# Substitutions in a minibinder against Ail/OmpX

The target is Ail/OmpX from Enterobacterales.

Target sequence: MKSSIKVATLFMLAGMSGMAAANDTKSTVSLGYAFSNYKGNLSGNSPGANIKYNWEDLNSKWGVIGSVTRTSSDLKINNSDLKGSISHLSVLAGPSYAVSDMVSLYGLVGISHDRIKFPSEIGGADSVNSFAYGAGVRVTPISNWSVDLSYENMRNNRSEKTSEPLKIGTWAIGVGYSF

Starting binder sequence: SKEEENKIMGRIFALFTLAILGGDDYEEAEKFLEEIANSDNPDYKIAKIFAKIGLKVIKELKQ

Here is the predicted structure of the unmutated complex.
Amino acid sequence: MKSSIKVATLFMLAGMSGMAAANDTKSTVSLGYAFSNYKGNLSGNSPGANIKYNWEDLNSKWGVIGSVTRTSSDLKINNSDLKGSISHLSVLAGPSYAVSDMVSLYGLVGISHDRIKFPSEIGGADSVNSFAYGAGVRVTPISNWSVDLSYENMRNNRSEKTSEPLKIGTWAIGVGYSF
Amino acid sequence: SKEEENKIMGRIFALFTLAILGGDDYEEAEKFLEEIANSDNPDYKIAKIFAKIGLKVIKELKQ
């Protein structure tokens, strides 16, 4: 995979962390667990991780939040000893609003990239990009510490290997710190 | 100092993001997170907490 994408991502996230020092803004970073539940031609659930970065303007209470989630698990082929895997990746962003000193709400839209792998004997790998959307809440009960809870859905475009859309719902829960 | 810890926090989240985006960089992320998690520097209290959380999450991803 390309090193320049890695460098650009690091640079943007490091820059966002530097913005946390701005006087009239609040930056919150969150790290936690995610759990995807999927249905369609395949069903099951996948554990994973979530990271969020939220920048808020303290004067207007509006802000921007970004979210990256990955979940994965193994699959079994029905009536077979063959195994595969599914990987779900989402990159979402959207507005946030601080409804009180303790609570912020946010909405999310973006893209998911879902990859299904099978042994090459039965089809190899397939991937699809889909629209994803979600919403969540951040609660800051103590000083700069917060708890983050979100839910996202994705609507899958049909792939050549499936006749039905794949639907994925993902919960995420995490701990955040504000700068 | 606060500025120093903020830079470390940024690196923690950047490395974690790259790991979950690409899936190939867990080793680099784990190495840095372990370094911070085991640090004796009292200025890294918050960074140490997130490093420990990140290590636990990465271990779950590798299963």

All structures here are models, and every effect on binding is predicted from them rather than measured.

## Round 1: I20W

Binder I20, on helix 1, rests against target I51 and V68, and its backbone hydrogen bonds to target R70. With tryptophan here, the design ranks lower than the starting sequence, which remains the parent. The variant has no reliable placement on the target, so we can only suspect that the indole is too large for the space.

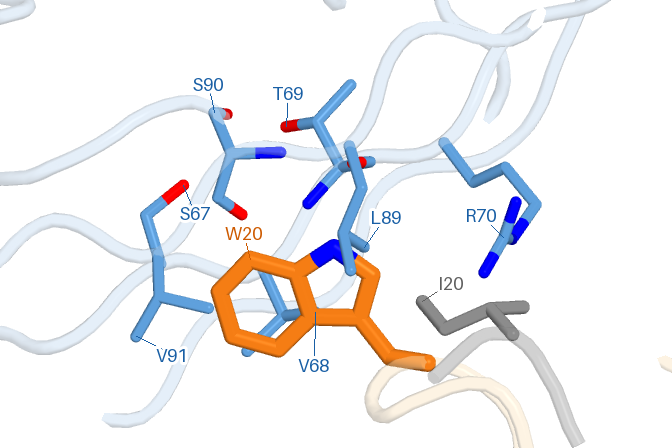
I20W laid onto the parent's pose, with the old side chain gray, the new one orange and target residues, including V68, R70 and L89, blue. Each close-up shows one of several predicted models, with close polar atoms joined by dashes; the text counts only contacts that most of the models share.

## Round 2: I20Y+F50V

Tyrosine replaces the same I20, while valine replaces binder F50, a helix 3 residue lying against target L31, W145, V175, G176 and Y177. The pair is predicted to be deleterious and is dropped. No convincing complex emerges. Crowding at position 20 and the loss of a broad aromatic contact at 50 are both plausible, and cannot be separated.

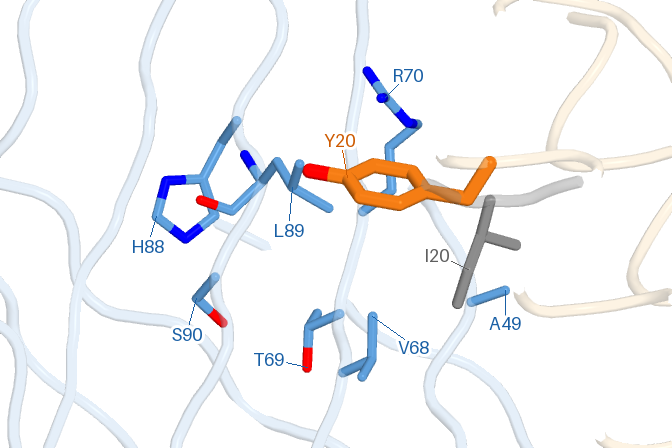
I20Y superimposed on the parent's pose, near target A49, V68, R70 and L89.

## Round 3: I49L

Binder I49, on helix 3, touches target W145. Changing it to leucine gives a poorer predicted binder, with an uncertain pose. Leucine is about as large and as hydrophobic as isoleucine, so the difference may lie in how its shape meets the indole.

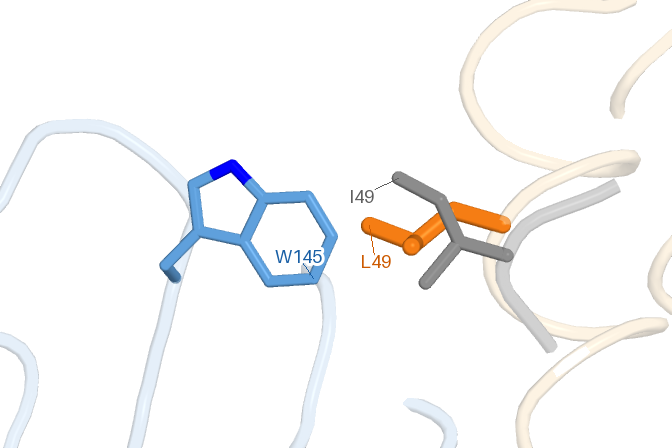
I49L beside target W145.

## Round 4: I49M

Methionine now takes the place of binder I49 against target W145. The modelled interaction gets weaker, and no dependable contacts can be read. A slender, flexible chain may cost more to order while covering little extra of the ring.

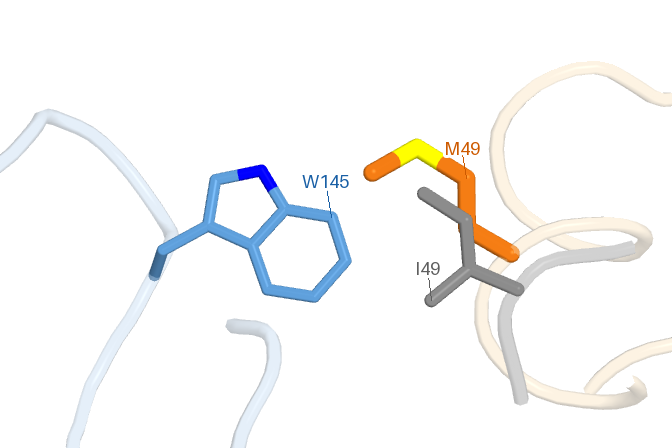
I49M beside target W145.

## Round 5: F50Y

This substitution adds a hydroxyl to binder F50, amid target L31, W145 and the V175 to Y177 stretch of strand. It ranks below the parent. The binding mode is unresolved, but a buried hydroxyl needs a hydrogen-bond partner, and it may not reach one in this parent.

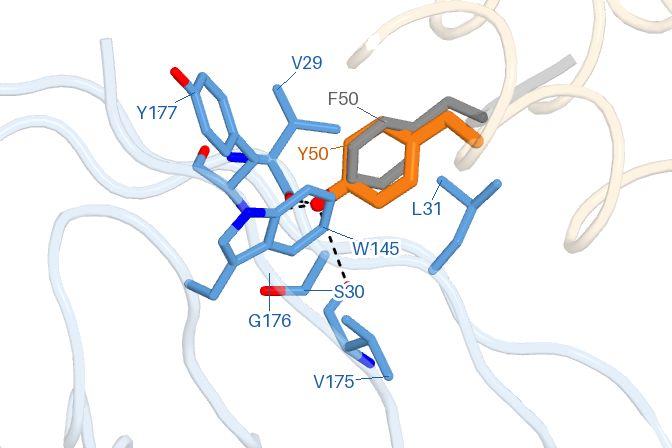
F50Y among target L31, W145, V175, G176 and Y177.

## Round 6: T17V

Binder T17, on helix 1, contacts target T9, and valine keeps its branched shape while exchanging the hydroxyl for a methyl. The change is predicted to be deleterious, and the binder's placement becomes doubtful. The hydroxyl may matter, although the parent's contact with T9 does not show why.

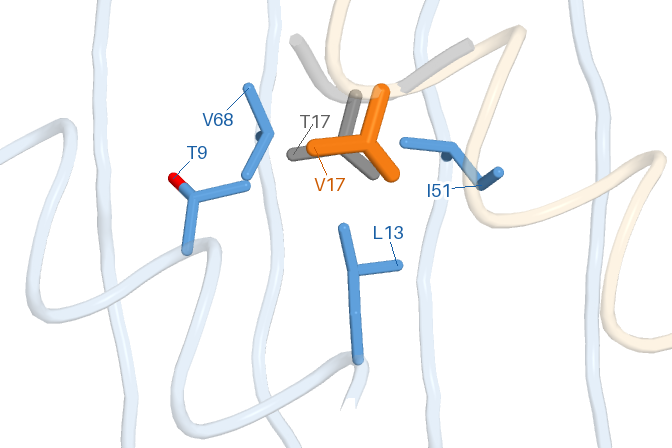
T17V with target T9, L13, I51 and V68.

## Round 7: F50W

Tryptophan enlarges the ring that binder F50 sets against target L31, W145 and V175 to Y177. The result is a poorer predicted binder without a well-defined pose. A site that accommodates a phenyl ring may be the wrong shape for an indole.

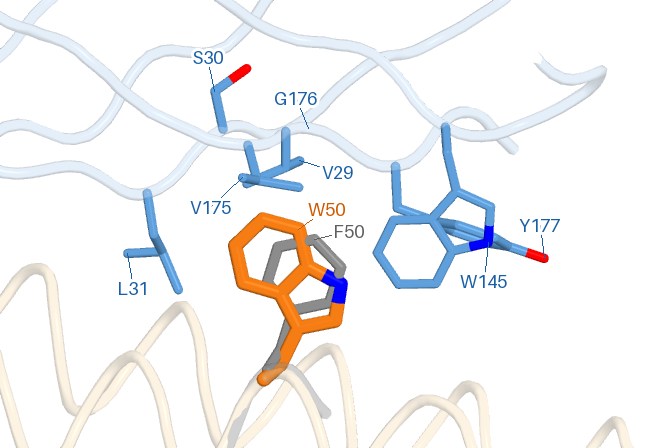
F50W among target L31, W145, V175, G176 and Y177.

## Round 8: G54A

Binder G54, on helix 3, only grazes target L31. Alanine here ranks lower and yields no trustworthy complex. Since alanine usually stabilizes a helix relative to glycine, the likelier problem is a lack of room for its methyl.

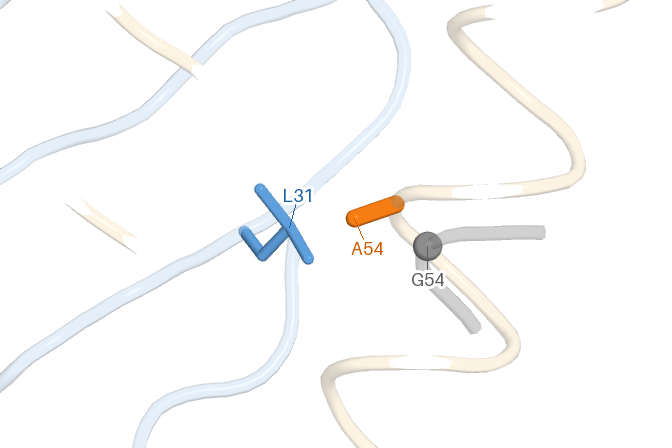
G54A near target L31.

## Round 9: I46M

Methionine replaces binder I46, which leans on target W145 and Y177 from helix 3. The modelled interaction weakens, and its geometry is uncertain. The stiffer, branched isoleucine perhaps fits these aromatic rings more snugly.

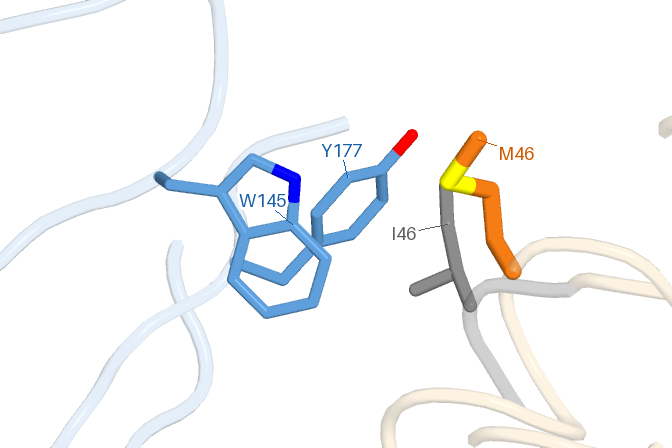
I46M with target W145 and Y177.

## Round 10: I49P

Proline goes in for binder I49, the neighbour of target W145. This design ranks lower, so the starting sequence is still the parent. There is no reliable pose to inspect, but proline lacks the amide hydrogen that a helix needs and probably distorts helix 3.

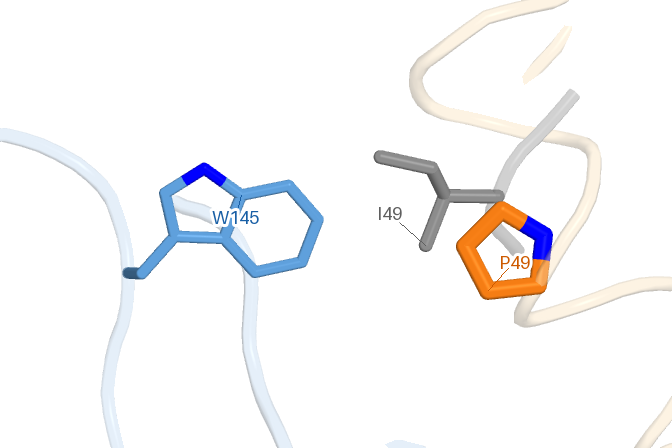
I49P beside target W145.

## Round 11: I8V

Binder I8 lies on helix 1 and makes no consistent contact with the target. Shortening it to valine is predicted to be beneficial, and the variant becomes the parent. V8 has no persistent target partner either, so the contacts do not explain the gain. An adjustment in the binder's own packing is one possibility.

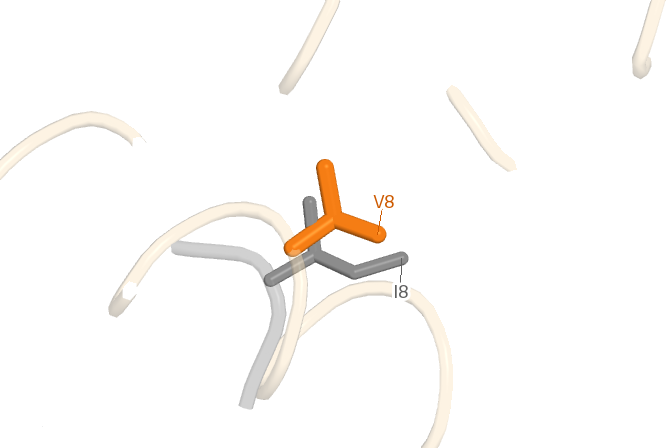
I8V, with no target residue near enough to be drawn.

## Round 12: I53L

In the I8V parent, leucine replaces binder I53, which meets target L31 from helix 3. The modelled interaction gets much stronger, and I53L is carried forward.

L53 still lies against target L31, and the new contacts appear elsewhere. Relative to the parent, binder F13 picks up target S30, binder V57 picks up target G32, and binder L61 picks up target G48. Leucine branches farther from the backbone and is more comfortable in a helix, which may let both helices settle closer to the sheet. That would suit a surface where glycines leave the strands with little side-chain cover.

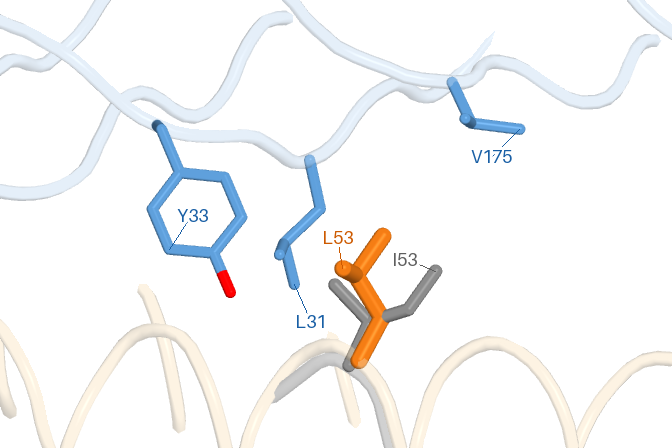
I53L with target L31, Y33 and V175.

## Round 13: A14S+I49W

Serine replaces binder A14, which touches target L13 from helix 1, and tryptophan replaces binder I49 against target W145. Together they make a better predicted binder, and both join the parent.

W49 keeps the contact with target W145 and extends to V175, while S14 only brushes target Y53. Binder M9 gains target Y177, and binder F13 trades target S30 for F179. Binder T17 and L18 lose their contacts with target M12 and I5, respectively, so the interface shifts from the target's N-terminal segment toward its strands.

A broad, rigid indole could cover hydrophobic surface that leucine and methionine at position 49 could not. Those were tried in an earlier parent, however, and neither A14S nor I49W is tested alone, so the credit belongs to the pair.

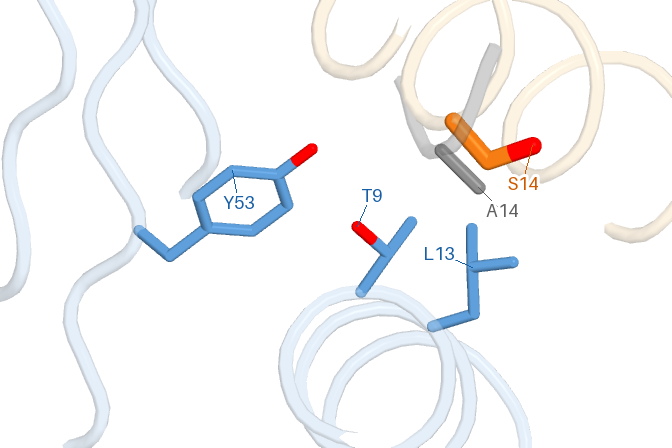
A14S with target T9, L13 and Y53.

## Round 14: M9F+L18N

Both substitutions fall on helix 1. Binder M9, lying against target Y177 and F179, becomes phenylalanine, and binder L18, now without a regular target contact, becomes asparagine. The design ranks far below the parent and is discarded. It cannot be placed with confidence. A rigid ring may not fit where methionine can bend, or asparagine, a poor helix former, may unsettle the binder's fold.

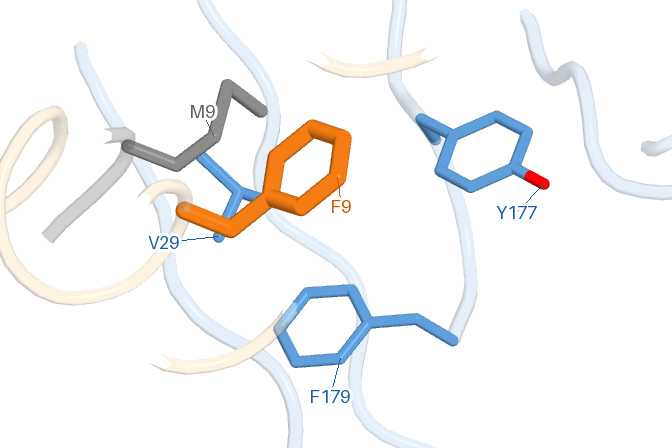
M9F with target V29, Y177 and F179.

## Round 15: K2Q+F50Y

Glutamine replaces binder K2, which skims target Y177 from the start of helix 1. Tyrosine replaces binder F50, still seated against target L31, W145 and V175 to Y177. The combination is predicted to be roughly neutral, and the parent stays as it is.

Y50 retains most of the ring's packing and hydrogen bonds to the backbone of target V175, G176 and Y177, while Q2 remains peripheral. Those bonds may just repay the cost of taking the hydroxyl out of water. F50Y alone ranks lower in round 5, so its effect seems to depend on context, whether the substitutions adopted since or K2Q.

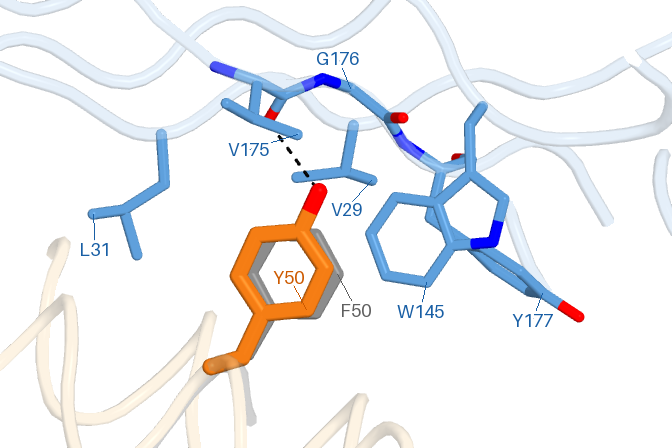
F50Y with target V29, L31, W145 and V175 to Y177.

## Round 16: F13R

Binder F13, in the middle of helix 1, nestles among target V29, L31, I51 and F179, with a hydrogen bond from its backbone to target Y53. Arginine here is predicted to be strongly deleterious and is not kept. No credible pose remains, most likely because a charged group replaces an aromatic ring in a hydrophobic patch that offers it no countercharge.

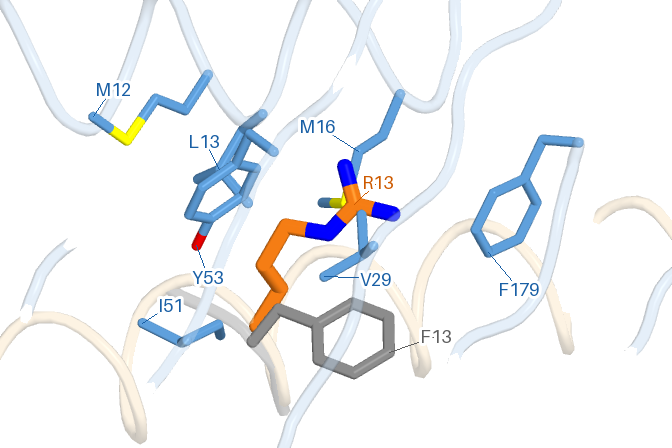
F13R laid onto the parent's pose, near target V29, I51, Y53 and F179.

## Round 17: F50W

Tryptophan is tried at binder F50 in the current parent, where the phenyl ring contacts target L31, W145, V175, G176 and Y177. The variant is a far poorer predicted binder and is set aside. W50 touches all the same target residues, so their identities do not explain the loss. The larger ring may keep these neighbours only by straining the surrounding packing, which would also fit round 7.

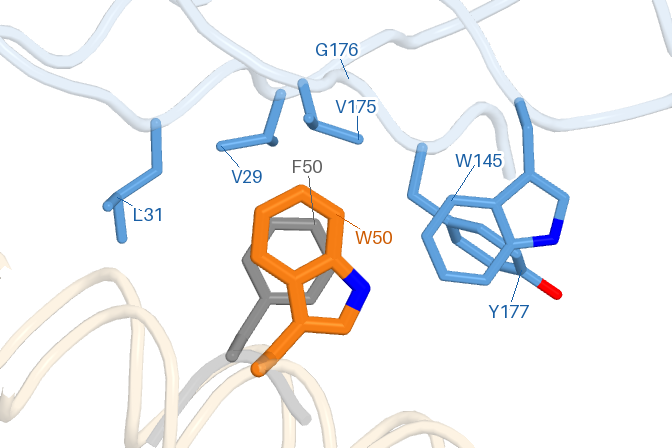
F50W with target V29, L31, W145 and V175 to Y177.

## The resulting design: I8V+A14S+I49W+I53L

The best design is the one made in round 13, which ranks far higher than the start and has a confidently predicted interface.

Final binder sequence: SKEEENKVMGRIFSLFTLAILGGDDYEEAEKFLEEIANSDNPDYKIAKWFAKLGLKVIKELKQ

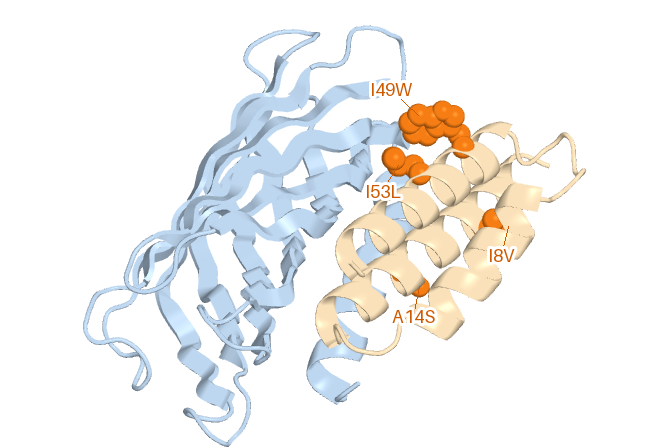
The whole final complex, with the target pale blue, the binder pale orange and the side chains changed by I8V+A14S+I49W+I53L as orange spheres.

## What the predictions favor

The predictions favor a pair of helices laying a closely fitted hydrophobic face across the target's strands. At its centre are binder F13, against target V29, L31, I51 and F179, and binder F50, against target L31, W145 and V175 to Y177. Phenylalanine is the preferred residue among those tried at each, with tyrosine at 50 at best tolerated.

On helix 3, the favored residues are isoleucine at 46, glycine at 54 and leucine at 53, which brings the largest predicted gain. Tryptophan at 49, facing target W145 and V175, is favored together with serine at 14. Valine at binder position 8 helps without a steady contact of its own.

On helix 1, the predictions support keeping M9, an aliphatic I20 and the hydroxyl of T17, which hydrogen bonds to target Y53 in the final model. Binder I20 and L21 both touch target V68 and bond through their backbones to target R70. Binder N6, F16, V57, E60 and L61 complete the interface, though their preferences, like those of L21, are untested.

The binder changes to avoid are arginine at 13, valine at 17, large aromatics at 20, methionine at 46, leucine, methionine or proline at 49, tryptophan at 50, alanine at 54, and the pairs I20Y+F50V and M9F+L18N. Extra bulk or hydrophobicity does not by itself improve predicted binding, which appears to depend on the shape of each side chain fitting its own patch of the sheet.